# A nanobody against an organic solvent tolerance-like domain, swap by swap

The starting design is a nanobody modelled against the β-strands and adjoining loops of an organic solvent tolerance-like N-terminal domain-containing protein from Rhodobacterales.

Starting nanobody: EVQLLESGGGEVQPGGSLRLSCAASGFTFSSFFMSWYRQAPGKQREWVSTISKEGTTFYAESVKGRFTISRDNAKNTLYLQMSSLRAEDTAVYYCAAVAPKPGTHDILKYWGQGTLVTVKP

Target: MRHYILQSILTIAALAMGPSYAQNTGIALSPIEIDGSESVEVTADNLTVEQNTNSATFEGDAKVVQGELILSAKKITVQYNAEQSAIESVTATTNVMFSNGTEIAEAQSGIYKVSDGTLELSEDVVLIQGINTISGDILHLNLKTSRGKMTGNVKTVFLPKTDQ

Structure prediction before any mutation:
Amino acid sequence: MRHYILQSILTIAALAMGPSYAQNTGIALSPIEIDGSESVEVTADNLTVEQNTNSATFEGDAKVVQGELILSAKKITVQYNAEQSAIESVTATTNVMFSNGTEIAEAQSGIYKVSDGTLELSEDVVLIQGINTISGDILHLNLKTSRGKMTGNVKTVFLPKTDQ
Amino acid sequence: EVQLLESGGGEVQPGGSLRLSCAASGFTFSSFFMSWYRQAPGKQREWVSTISKEGTTFYAESVKGRFTISRDNAKNTLYLQMSSLRAEDTAVYYCAAVAPKPGTHDILKYWGQGTLVTVKP
């Protein structure tokens, strides 16, 4: 049923048309479904573990997958709590790509904060929602509420005229 | 100037395979996010697959396991290997390229003219 959410792209395109020149323009994203029972898989060319900082760095084609959620970058650093019992944050650096199976975003930096359920993508942000493309300074995603917002110099490229 | 030229479409039986190509010119191919879209008659254009500048691939659920996107930056060419084709895959397939415009927040987005894929009943 996530593909029926793709048709909400038309709503976002219409919204972006109205405030396309606003510095702080919100964009409603399709609902993001997270199945907490699905395992998290991480792959990379190299892994470095830093005991002094409770972190693990995945470098070279780093990719994190949980169900339909994909985060990739040149480098991904996972920060654990002091007890090493839970992940506190995930930082992605360089050629960052995020997808929930239907929407795809690219940026140069990303931070996922686990307790808040928030993902923030920044620097050269481009969001692809079906046939629509949206750019801005920062894409704010709340994965717990399935809400998103693009802020800062938001631009949108709409579908060409259809032949329907 | 900028061109995206799709090829490799045609008629195929159900269960068959086709390989689409998209030859790119007039821009720095390796700096672009490359995608395939398709449009069946009377329907909206829909996303099929995307490949990042670094080669990470993404697929619409309807094509996962059957289609493979790839790029050859040395040849400025995007590919879509399609297998296990079905009647619902019949559409015009479009190549698209996207990147931020350098020094701005504008989007560079280019579309090809499309290549027709017909899966016979």

Residues are numbered sequentially along each chain, without an antibody numbering scheme. The binder's F33 in CDR1, T50 and F58 in CDR2, and framework W47 gather around target I104. Its framework Y37 and R45 meet target I131, while CDR3 lies along target T133 to D137 and reaches target K155. All structures and effects here come from comparing computer predictions, and none was measured.

Each round makes one swap in the working design, the best nanobody so far.

## 1. What does K53→F do in CDR2?

K53→F decreases predicted affinity. The binder's lysine forms a salt bridge with target E106, which an uncharged ring cannot replace. With phenylalanine the nanobody has no reliably modelled position, so its new contacts are unknown.

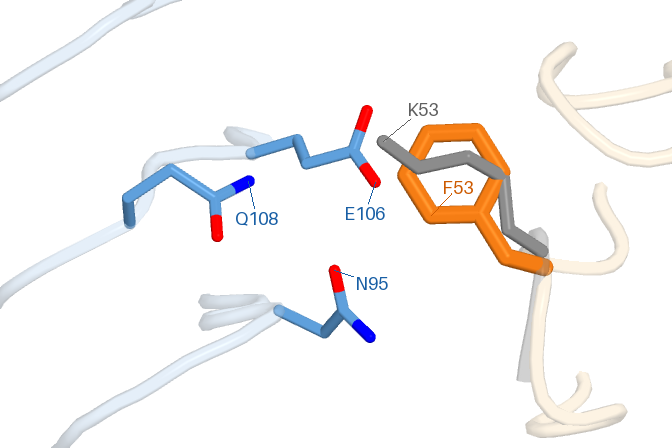
K53→F overlaid on the earlier pose near target N95, E106 and Q108, with the old side chain gray, the new one orange and target residues blue. Throughout, dashed lines are the polar contacts of just the one model drawn; the description keeps to bonds found in a majority of the models.

## 2. How does H105→Q fare in CDR3?

The calculation disfavors H105→Q. The binder's histidine rests against target D137 and N153, hydrogen-bonding to D137 and, through its backbone, to target S135. Glutamine can also form hydrogen bonds, yet the pose becomes uncertain, so the ring's shape may matter.

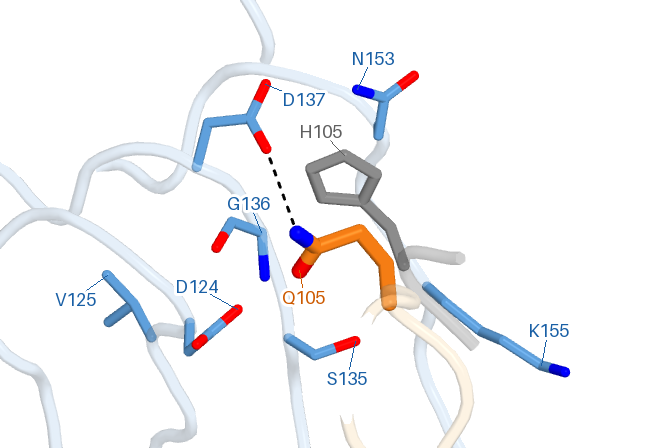
H105→Q among target residues including S135, D137 and N153.

## 3. What follows from D106→P, next door?

D106→P is expected to reduce affinity. It removes the binder's salt bridge to target K155, and no dependable complex emerges. Proline also restricts the backbone, so the cost could come from loop shape as well as lost charge.

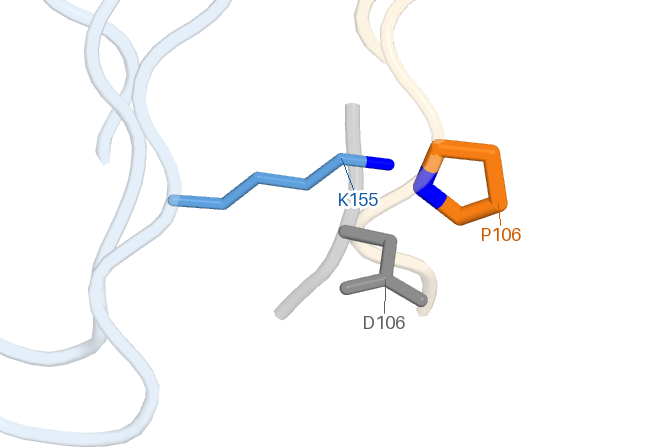
D106→P beside target K155.

## 4. What is the effect of F33→R in CDR1?

F33→R is predicted to be harmful. The binder's phenylalanine lies against target I104, E106 and I128. Arginine could in principle pair with the glutamate, but the variant cannot be placed with confidence. Its charge may sit poorly beside the two isoleucines.

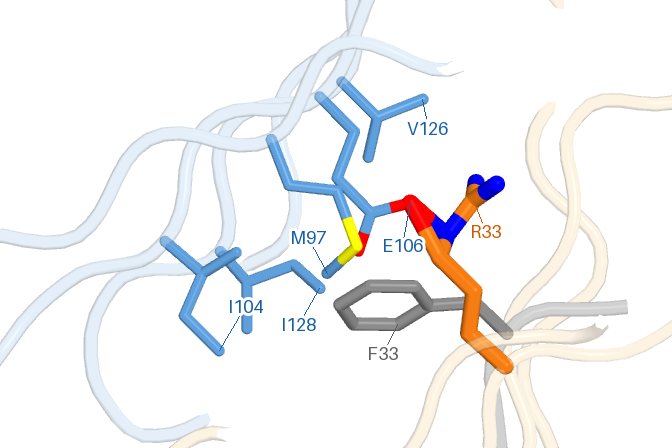
F33→R with target M97, I104, E106, V126 and I128.

## 5. How does S52→M play out in CDR2?

S52→M is predicted to be harmless, but brings no gain and is not kept. The binder's serine only grazes target M97, whereas methionine settles against both M97 and I104. Elsewhere, binder K64 loses its salt bridge to target E68, which may offset the added contact.

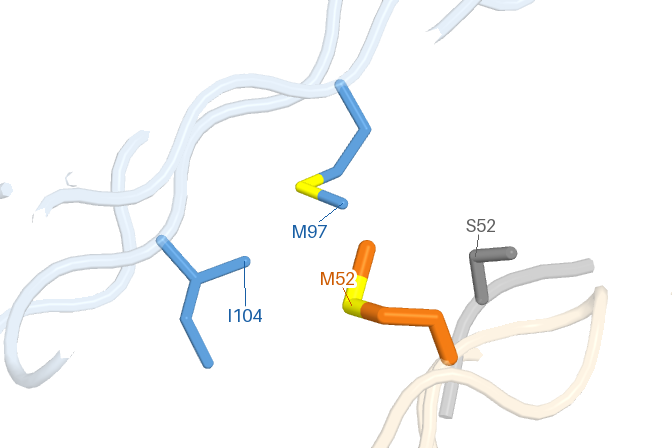
S52→M beside target M97 and I104.

## 6. What comes of F58→Y?

F58→Y is inferior by the score. In the binder's CDR2, phenylalanine covers a mostly nonpolar patch of target I70, M97, S99 and I104. Tyrosine adds a hydroxyl that may be hard to accommodate there, although its pose is too uncertain to show this.

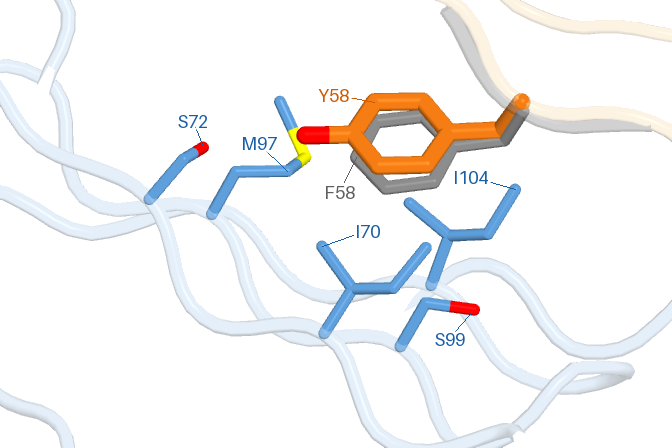
F58→Y overlaid on the earlier pose, with target I70, S72, M97, S99 and I104.

## 7. What happens with K53→G?

Predicted affinity decreases with K53→G. Glycine leaves the binder no side chain to pair with target E106, and the model finds no convincing placement. The missing salt bridge is a likely cause, perhaps along with a looser CDR2.

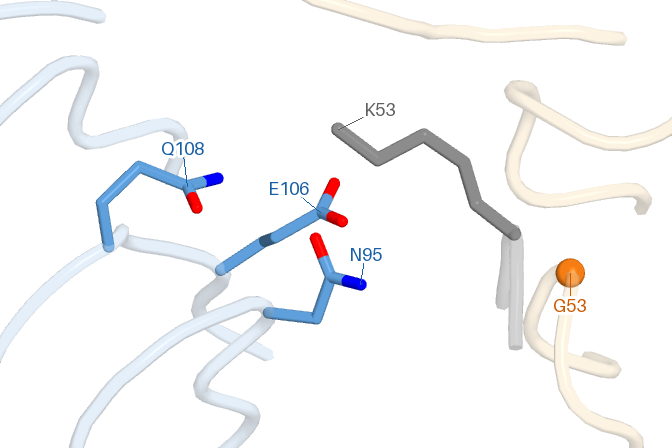
K53→G near target N95, E106 and Q108.

## 8. How does F58→H compare?

F58→H is disfavored by the calculation, and its docking is unresolved. Histidine gives the binder a smaller, more polar ring, probably a poorer match for target I70, M97 and I104, which phenylalanine covers.

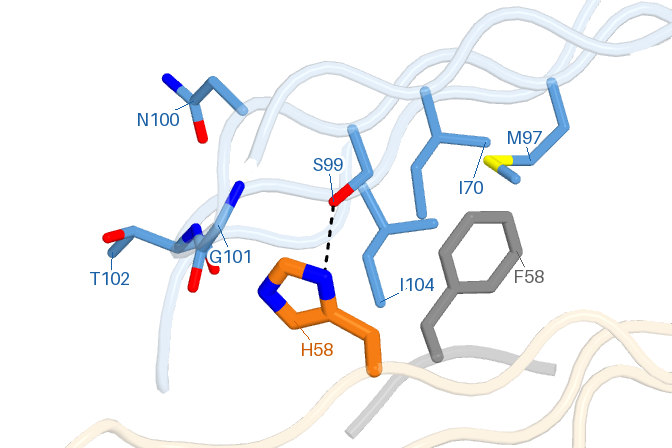
F58→H among target residues including I70, M97, S99 and I104.

## 9. What about K53→M?

K53→M is expected to reduce affinity. Methionine is long and flexible like the binder's lysine but cannot form its salt bridge with target E106, which suggests that length alone is insufficient. No trustworthy pose results, and the starting nanobody remains the working design.

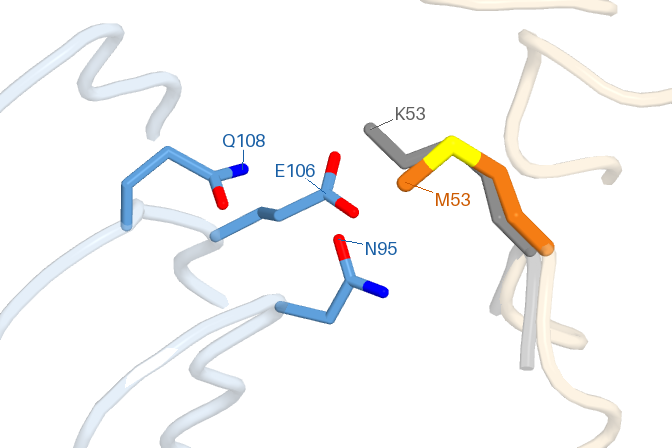
K53→M overlaid on the earlier pose, near target N95, E106 and Q108.

## 10. What does F33→L change?

With F33→L, predicted affinity increases greatly, and the swap enters the working design. The binder's leucine keeps phenylalanine's contacts with target E106 and I128 but leaves I104, and the pose shifts.

Binder V98 now meets target V126, binder L108 meets target T133, and the backbone hydrogen bond of binder H105 moves from target S135 to K155. Binder P100 leaves target V126, and binder D106 loses its salt bridge to target K155. A smaller nonpolar side chain may let the whole nanobody seat better, outweighing those losses.

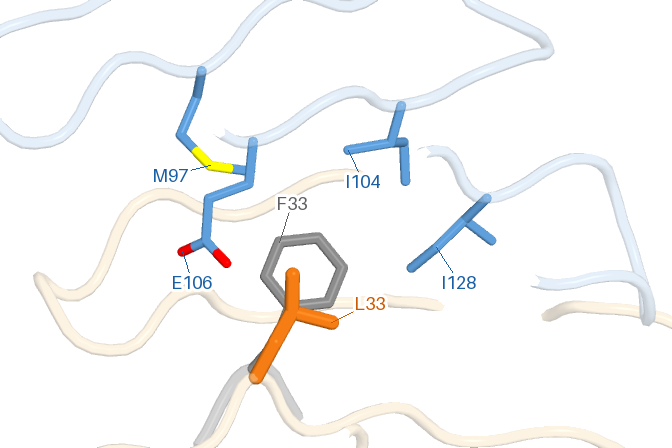
F33→L with target M97, I104, E106 and I128.

## 11. Where does S52→G lead?

S52→G is favored by the calculation and is carried forward with L33. In the shifted pose the binder's serine presses against target M97, while glycine hardly reaches it. No new contact explains the gain, though extra room or backbone freedom might.

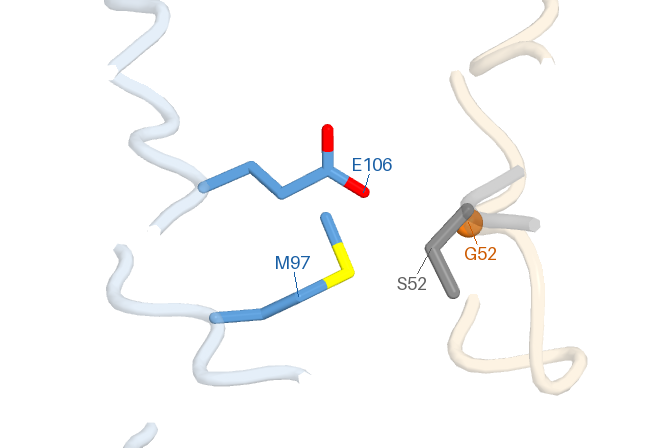
S52→G beside target M97 and E106.

## 12. How does E54→D fare in CDR2?

E54→D is inferior to the working design by the score. The binder's glutamate lies against target N95 and hydrogen-bonds to it, whereas aspartate merely brushes target S72 and M97. The charge is unchanged, so the shorter reach is probably responsible.

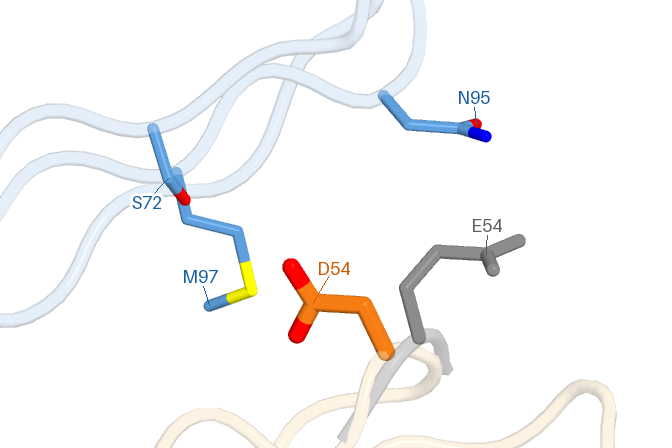
E54→D with target S72, N95 and M97.

## 13. What is the result of T50→D?

T50→D is predicted to be very harmful. Both side chains at this binder CDR2 position touch target I104, so the likely cost is burying a charge against a nonpolar residue. New contacts from binder P100 to target D124, and from binder H105 to target S135 and D137, do not compensate.

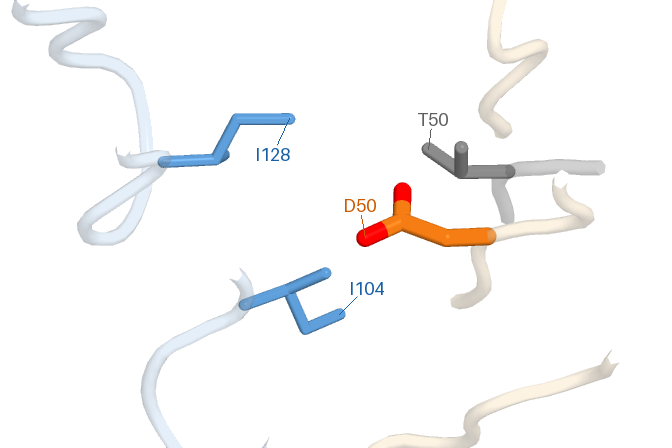
T50→D beside target I104 and I128.

## 14. What does F58→W do?

F58→W decreases predicted affinity. The binder's larger ring keeps target M97, S99 and I104, adds a hydrogen bond to S99 and reaches G101, but loses I70. Binder E54 also loses its hydrogen bond to target N95, while binder P102 and W111 gain contact with target V126 and I131, respectively. The extra bulk may disturb how CDR2 fits.

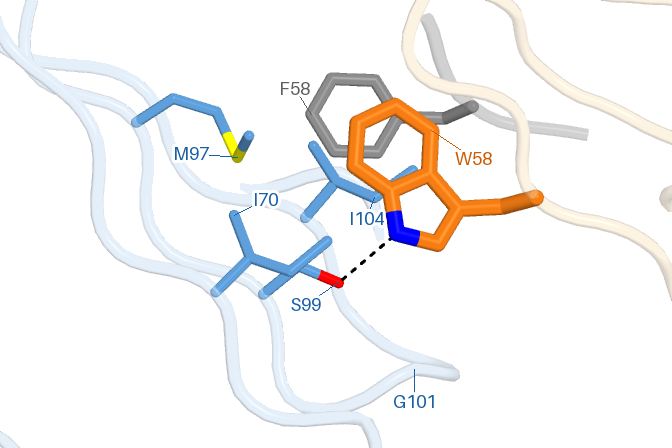
F58→W with target I70, M97, S99, G101 and I104.

## 15. How does G52→L turn out?

G52→L is strongly disfavored by the calculation. The binder's glycine just skims target M97, and with leucine the complex is no longer reliably modelled. Methionine is tolerated here in round 5, so size alone is an incomplete explanation. Leucine's branching, or less room since the pose shifted, may be the difficulty.

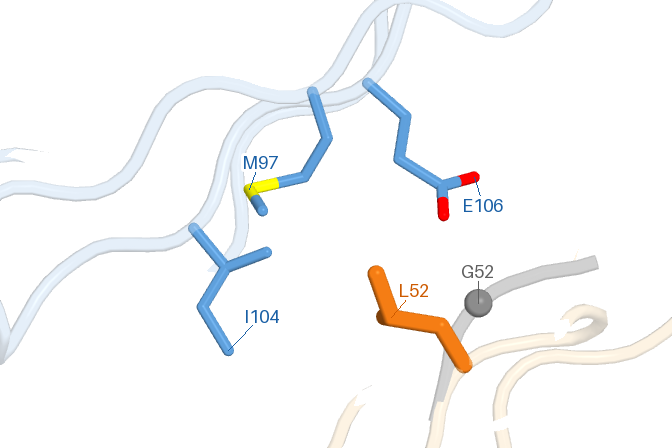
G52→L near target M97, I104 and E106.

## 16. What follows from K53→I?

K53→I is expected to reduce affinity. The binder's isoleucine leans on target N95, and the salt bridge to target E106 disappears. Binder P100 gains contact with target D124, and binder H105 hydrogen-bonds to target S135 and D137, but these apparently cannot make up for the lost charge pair.

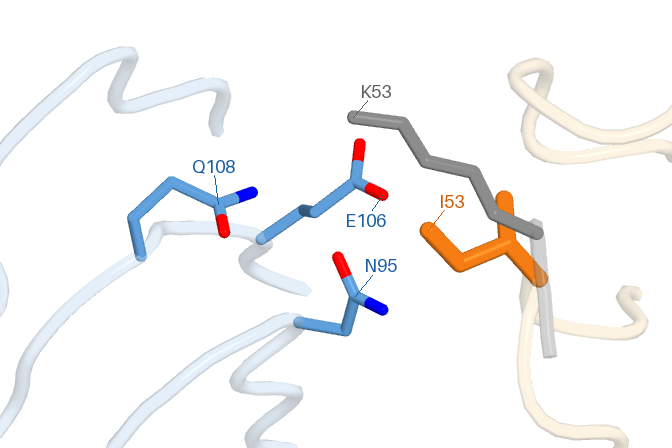
K53→I near target N95, E106 and Q108.

## 17. What happens with P100→V in CDR3?

P100→V is predicted to be helpful and joins the working design. The binder's proline scarcely reaches target D124, whereas valine nestles against target V126 and S135. The backbones of binder G103 and T104 gain hydrogen bonds to target D124 and N153, respectively, and binder H105 now rests on target D124. Valine may both fill space and release the loop from proline's constraint.

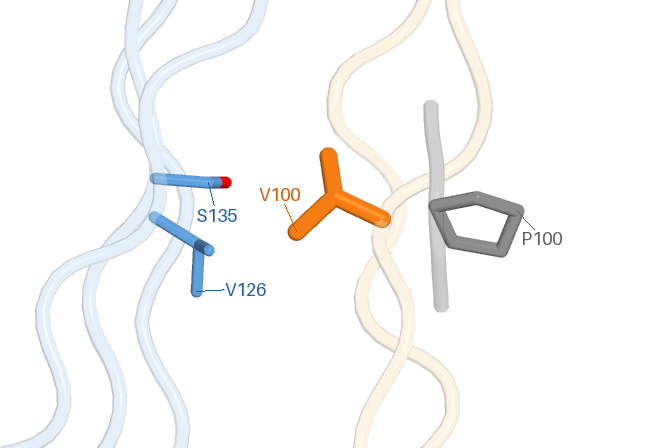
P100→V beside target V126 and S135.

## 18. What is the effect of I107→E in CDR3?

Predicted affinity decreases sharply with I107→E, and the swap is dropped. The binder's isoleucine spans two target strands, T133 to S135 and K155 to V157, while glutamate holds no lasting contact. Binder V100 also leaves target S135, and binder G103 and T104 lose their new hydrogen bonds. This suggests that isoleucine is a nonpolar anchor for the loop.

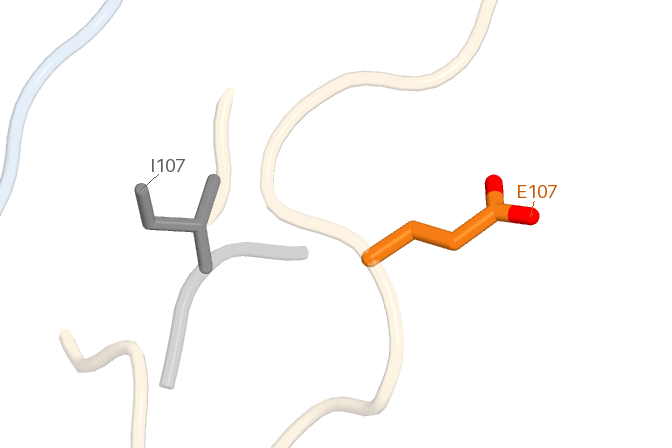
I107→E with the old binder overlaid on the new pose and no target residue near enough to draw.

## Which design ranks highest?

The best design carries F33→L, S52→G and P100→V. It is far superior to the start by the score, and its interface is predicted with confidence.

Final nanobody: EVQLLESGGGEVQPGGSLRLSCAASGFTFSSFLMSWYRQAPGKQREWVSTIGKEGTTFYAESVKGRFTISRDNAKNTLYLQMSSLRAEDTAVYYCAAVAVKPGTHDILKYWGQGTLVTVKP

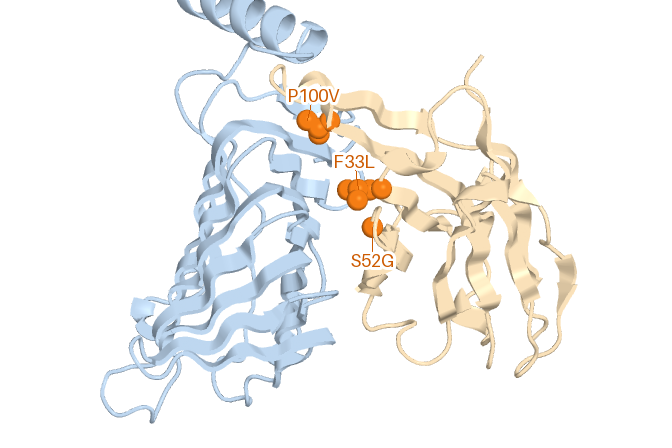
The whole final complex, with the target pale blue, the binder pale orange and the side chains that differ from the start as orange spheres.

## What does this target want from a binder?

Around target I70, M97 and I104, the predictions favor nonpolar side chains of closely matched size. They prefer leucine to phenylalanine or arginine at binder position 33, and phenylalanine to tyrosine, histidine or tryptophan at 58. With L33 present, they favor glycine at 52 and threonine over aspartate at 50. Beside that patch, they favor a positive charge at binder 53, facing target E106, and glutamate's reach at 54, toward target N95.

In CDR3, the predictions favor valine at 100 against target V126 and isoleucine at 107 across the strands bearing target I134 and V157. Between these, they prefer histidine to glutamine at binder 105, which hydrogen-bonds to target D124 and D137 in the final model. They also prefer aspartate to proline at 106, where the salt bridge to target K155 is present again.

By these predictions, a binder should avoid arginine at 33, negative charge at 50 or 107, leucine at 52 and an uncharged residue at 53. Added contacts alone are a poor guide, since several disfavored swaps gain some, while the favored glycine at 52 gives one up.